The target was the leucine-responsive regulatory protein of Gammaproteobacteria, or possibly one domain of it. Its site consisted of an exposed β-strand, a neighbouring helix and nearby loops.

Target sequence: MLVKRTPVWVQIELKAHNAESFARFEALVHDTPEVTECVAVGGGVDYLVKFEATTIDTYQRLIDEWLVSDVGIERYFTYIVTKTVKRPSASISIDDLAT

Starting 65-residue minibinder: QKYPRSEYLVQADDEKNENYQEGVSFIKRQFKRYTGKDADVSTYDGVTLRPYRSGNRKGLMLYVQ

Structure prediction before any mutation:
Amino acid sequence: MLVKRTPVWVQIELKAHNAESFARFEALVHDTPEVTECVAVGGGVDYLVKFEATTIDTYQRLIDEWLVSDVGIERYFTYIVTKTVKRPSASISIDDLAT
Amino acid sequence: QKYPRSEYLVQADDEKNENYQEGVSFIKRQFKRYTGKDADVSTYDGVTLRPYRSGNRKGLMLYVQ
């Protein structure tokens, strides 16, 4: 029936801040279907990553794989979501409803 | 240099929240992974497990130095 998911937000800081390092990390994100959102930010954090299509156990395996990969994660902070106060509106939902 | 510096955090205004309980269990498992100790200790080998309160919210935090 429905599969229980525990959404997880992760702050990522990379060891190196150059085009190659960013491209390598972003390629890994694109290749990880459990990641449903990823944005580049600043202020001592390189990326915010949302793992949504996963269980906590799946997240643990994925982040462990990311840590041993060659993408060079320096630091990561895991925030386990206990309440979704507001969901983003789907961009097509407004136009589709008008049709 | 076994793992990068990391933090794990969960909090809720209702400790019966299912994701909160799962998060607490997960964080305690990470403490065991890093230290080999059950999560009854607050600090061991550069890893700190700390309960906290933020107003009416309860939380658990683990950080690795």

The binder's first strand paired with target Y76 to I80, while its first helix lay against target I56, D57, Q60 and D64 and reached target K4 and T6. All structures and changes in binding described here were computed, and none was measured. Each step was made on the baseline, the best design up to that point.

The opening swap, L9R, replaced a first-strand leucine that rested on target Y79 and made backbone hydrogen bonds with target T78 and I80. Predicted affinity was essentially unchanged, and leucine stayed. Arginine kept those contacts, suggesting that either side chain could serve.

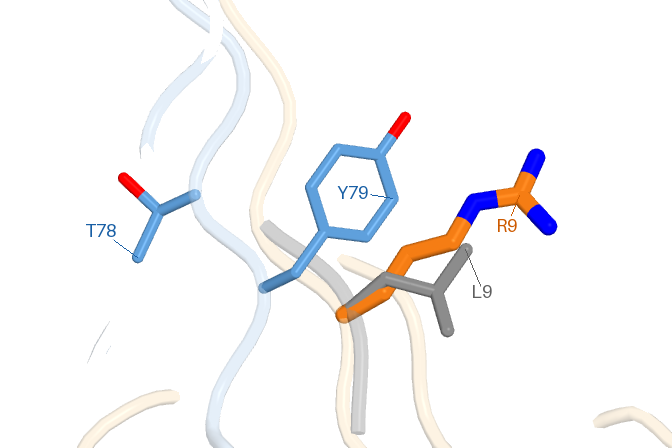
L9R beside target T78 and Y79, with the old side chain gray, the new one orange and target residues blue. Each close-up shows one of several predicted models, with close polar atoms joined by dashes; the text follows the consensus of the predictions, so the two can differ.

R5Y removed a first-strand arginine that paired with the backbone of target Y76 and lay against the similarly charged target R75. The modelled interaction held level, so the swap was dropped. Tyrosine touched target R75 and F77, but removing the apparent repulsion brought no net benefit.

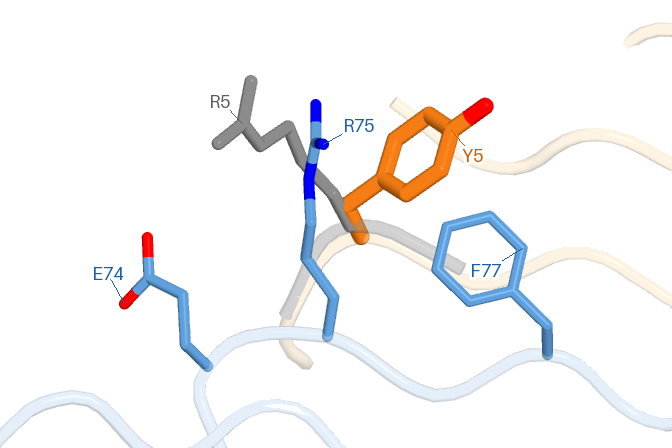
R5Y near target E74, R75 and F77.

N19I, R29I and Q30H changed the binder helix together. N19 had hydrogen-bonded to target K4 and V81, R29 had formed a salt bridge with target D57, and Q30 had touched target Q60. The result was a predicted loss. The variant could not be placed reliably, so the removal of polar bonds was only a possible explanation.

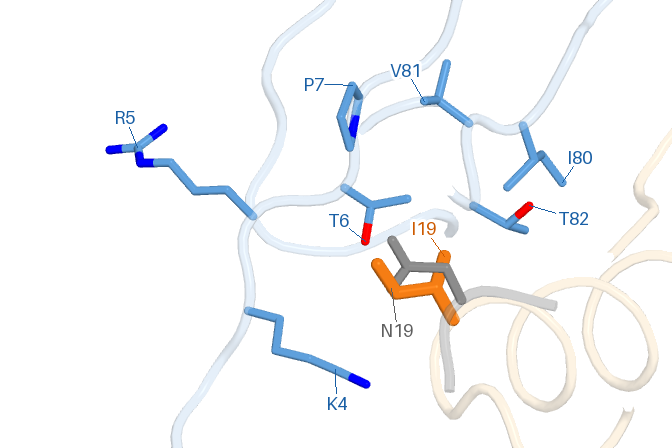
N19I among target K4 to P7 and I80 to T82.

R29P altered only the helix residue bridging to target D57. Predicted affinity was lower. Proline made no lasting target contact, and probably disturbed the helix as well as removing the charge pair.

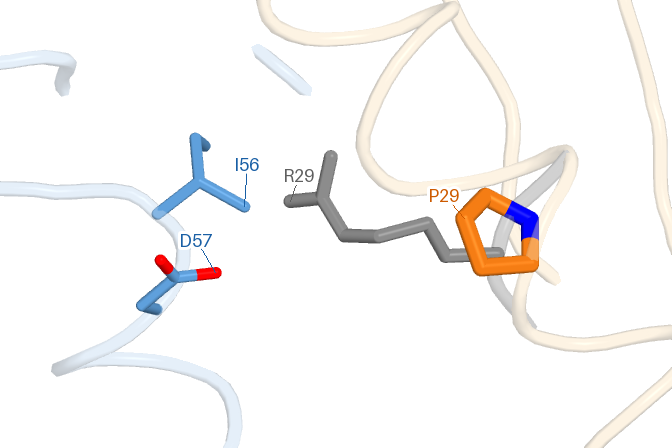
R29P beside target I56 and D57.

V41F enlarged a binder loop residue that had no consistent contact with the target. It gave a predicted gain and entered the baseline. Phenylalanine made no such contact either, leaving the gain unexplained.

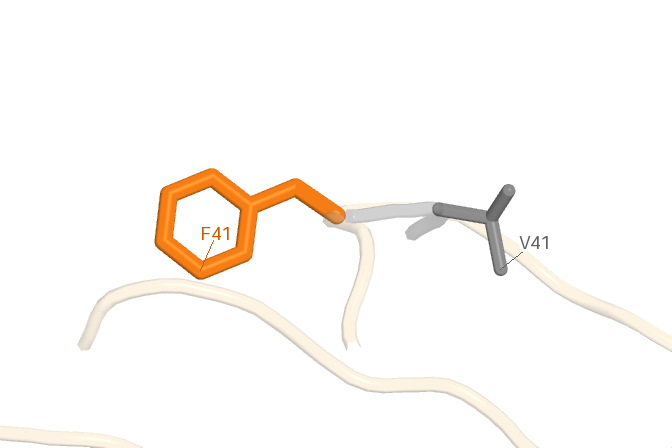
V41F, with the old binder laid onto the new pose and no target residue close enough to draw.

E7R reversed the charge of a first-strand residue that lay on target F77 and paired with the backbone of target Y76 and T78. The modelled interaction got stronger, and the swap was kept. Arginine preserved these contacts and added a hydrogen bond to target Y79, while binder Y3 and P4 engaged target R75. Either addition may have helped, although the Y79 bond did not persist in later baselines.

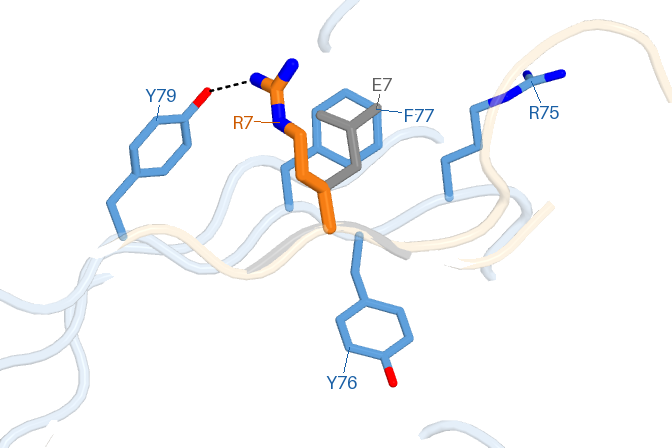
E7R with target R75, Y76, F77 and Y79.

Q30M, at the helix position touching target Q60, came with S54R and Y63T, in the binder's third and fourth strands and without stable target contacts. Predicted affinity was higher, and all three were carried forward. Methionine still lay against target Q60, the other two remained unengaged, and binder E22 lost its salt bridge to target K4. No single swap could be credited.

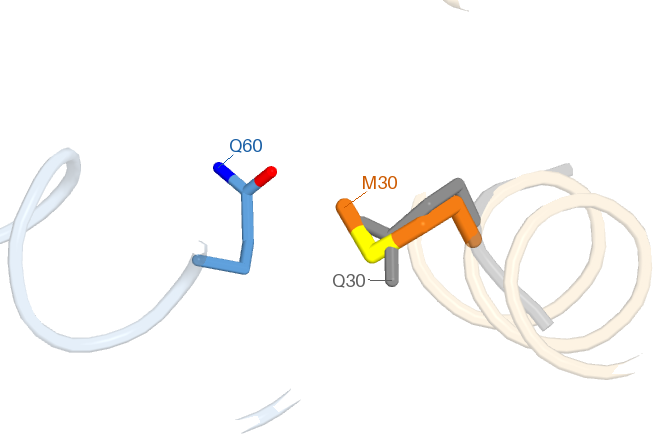
Q30M against target Q60.

Y8F removed the hydroxyl from a first-strand tyrosine that by then hydrogen-bonded to target Q60 and Y76 and touched target T78. A predicted loss followed. The ring stayed against target Y76 and T78, but the hydrogen bonds vanished, suggesting that the hydroxyl mattered where the target's helix and strand met.

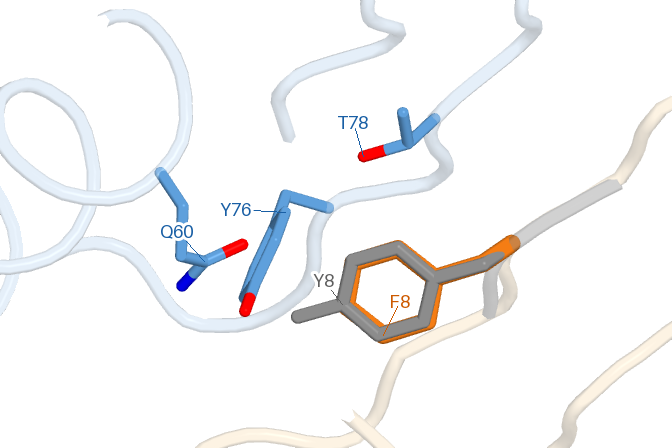
Y8F among target Q60, Y76 and T78.

R7Y and V10I in the binder strand were combined with E22R in its helix. R7 had paired with target Y76 and T78, V10 had touched target I80, and E22 had bonded to target T6 and rested on target I56. The modelled interaction became much weaker. Position 7 lost its backbone bond to target Y76, isoleucine additionally reached target T82, and R22 sat against the positive target K4. Poorer pairing and charge repulsion were plausible causes, but could not be separated.

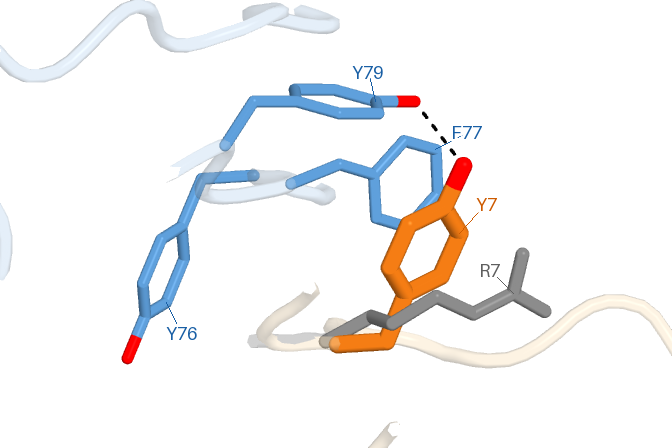
R7Y beside target Y76, F77 and Y79.

K16S shortened a binder loop residue with no regular partner on the target. Predicted affinity hardly moved, and the baseline stood. Serine also found no partner, and binder F26 lost contact with target I80 at no evident cost.

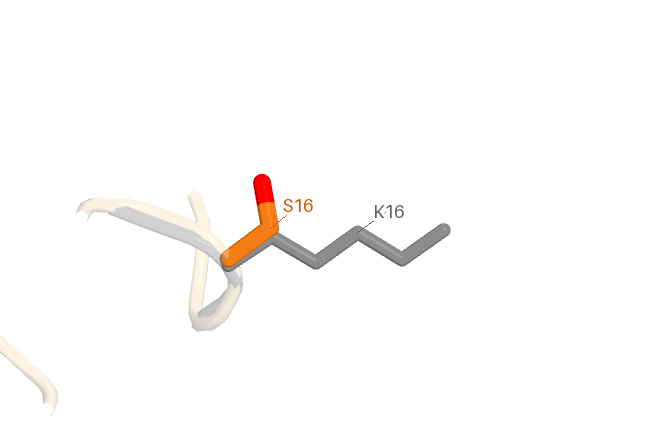
K16S, with no target residue near enough to show.

Q11L changed a first-strand residue whose backbone bonded to target T82, alongside V24A at a helix position with no sustained target contact. The pair produced a predicted gain and joined the baseline. Leucine kept the backbone bond, alanine remained unengaged, and binder N19 lost contacts with target V81 and T82. These contacts did not account for the gain.

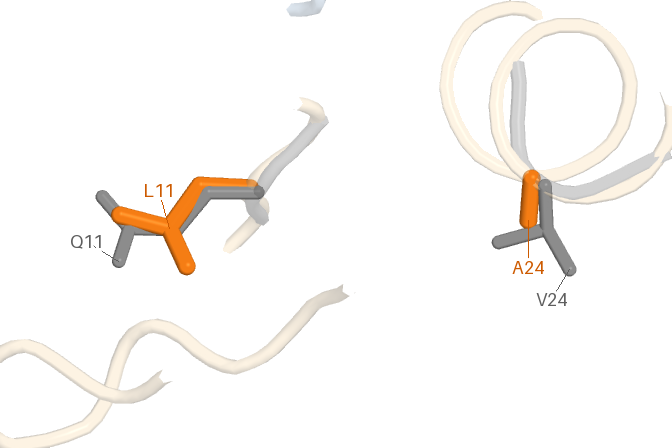
Q11L and V24A, with no target residue in drawing range.

L11F then put an aromatic ring on that same strand position, bonded through its backbone to target T82. Predicted affinity was far lower. The bond survived and binder N19 touched target T82 again, so the contacts offered no explanation. The bulkier ring may have fitted the binder's own fold poorly.

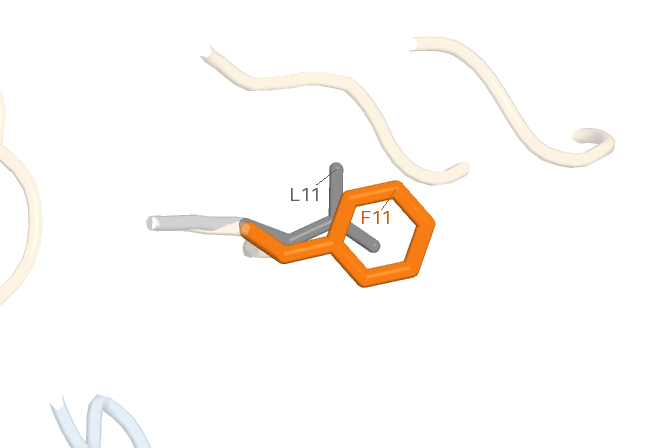
L11F, with no target residue close enough to appear.

R7P and E22W replaced the strand arginine paired with target Y76 and T78 and the helix glutamate touching target T6 and I56. The predicted loss was large. Tryptophan spread over target T6, V8, T55, I56 and I80, but binder positions 5 and 7 lost their backbone bonds to target Y76, and binder Y8 parted from target Q60. Proline lacks a backbone NH and likely disrupted the pairing, though tryptophan may have contributed.

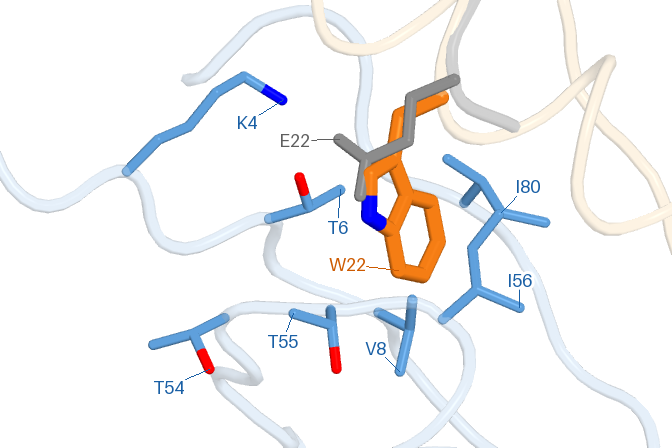
E22W among target K4, T6, V8, T55, I56 and I80.

Q1E made the binder's N-terminal residue, hydrogen-bonded to target R75, acidic. This weakened the modelled interaction. Despite its complementary charge, glutamate held no stable contact, and binder Y34 lost its bond to target Y76. Those losses perhaps outweighed a restored salt bridge between binder E22 and target K4.

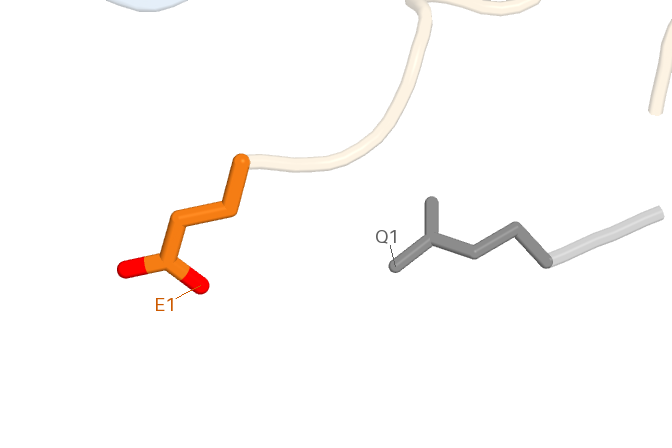
Q1E, with the old binder overlaid on the new pose and no target residue near enough to draw.

E22G and F26H changed the binder helix where E22 met target T6 and I56, and F26 covered target I56, D57, Q60 and I80. Predicted affinity fell. Glycine only grazed target I56, while histidine hydrogen-bonded to target Q60 but no longer reached D57 or I80. Reduced nonpolar coverage or a more flexible helix could have been responsible.

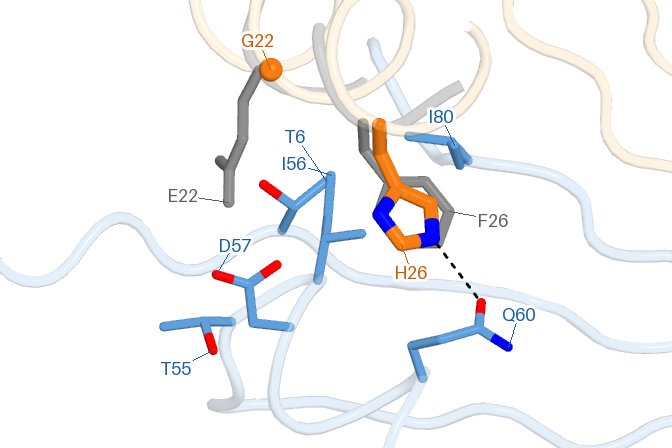
F26H and E22G facing target T6, I56, D57, Q60 and I80.

S6G and V10A trimmed strand residues touching target Y76 and I80, respectively, while R33Y replaced the helix's salt-bridge partner for target D64. Together they brought a large predicted loss. Glycine and tyrosine only brushed the target, and although alanine still touched target I80, binder F26 no longer did. Lost polar bonds and looser packing probably both played a part.

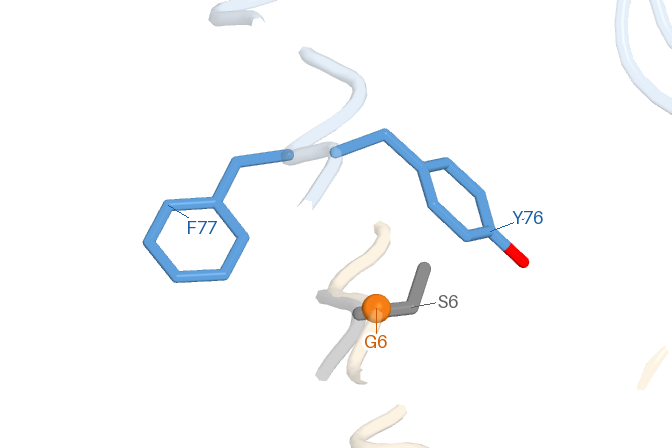
S6G beside target Y76 and F77.

The best design was the baseline reached with Q11L and V24A, which also carried V41F, E7R, Q30M, S54R and Y63T. Its predicted affinity was far higher than that of the start, and its interface was modelled with confidence.

Final sequence: QKYPRSRYLVLADDEKNENYQEGASFIKRMFKRYTGKDADFSTYDGVTLRPYRRGNRKGLMLTVQ

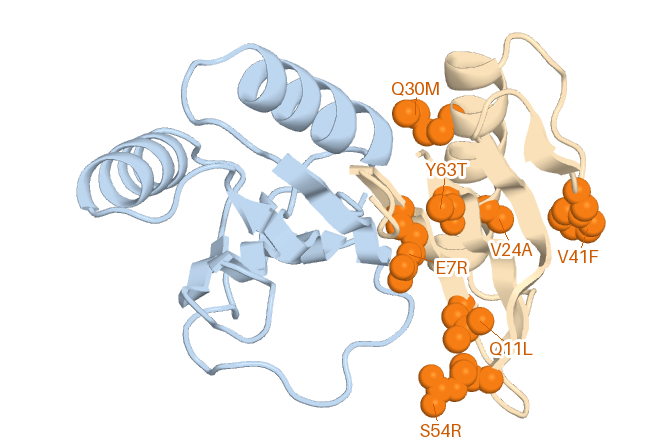
The final complex, with the target pale blue, the binder pale orange and side chains that differ from the start as orange spheres.

The predictions favored a binder whose residues 5 to 11 kept their backbone bonds along target Y76 to T82. On that strand they preferred arginine to glutamate at 7 and tyrosine to phenylalanine at 8, and accepted leucine at 11, while positions 5 and 9 tolerated the alternatives tried. On the binder helix, the favored design placed E22 by target T6, a hydrophobic F26 over target I56 and I80, and the positive R29 and R33 opposite target D57 and D64, although most of this evidence came from combined swaps. The predictions went against glutamate at 1, phenylalanine at 11 and proline at 29 and, less certainly, against proline or glycine elsewhere in the contacting strand and helix, and a positive charge beside target K4.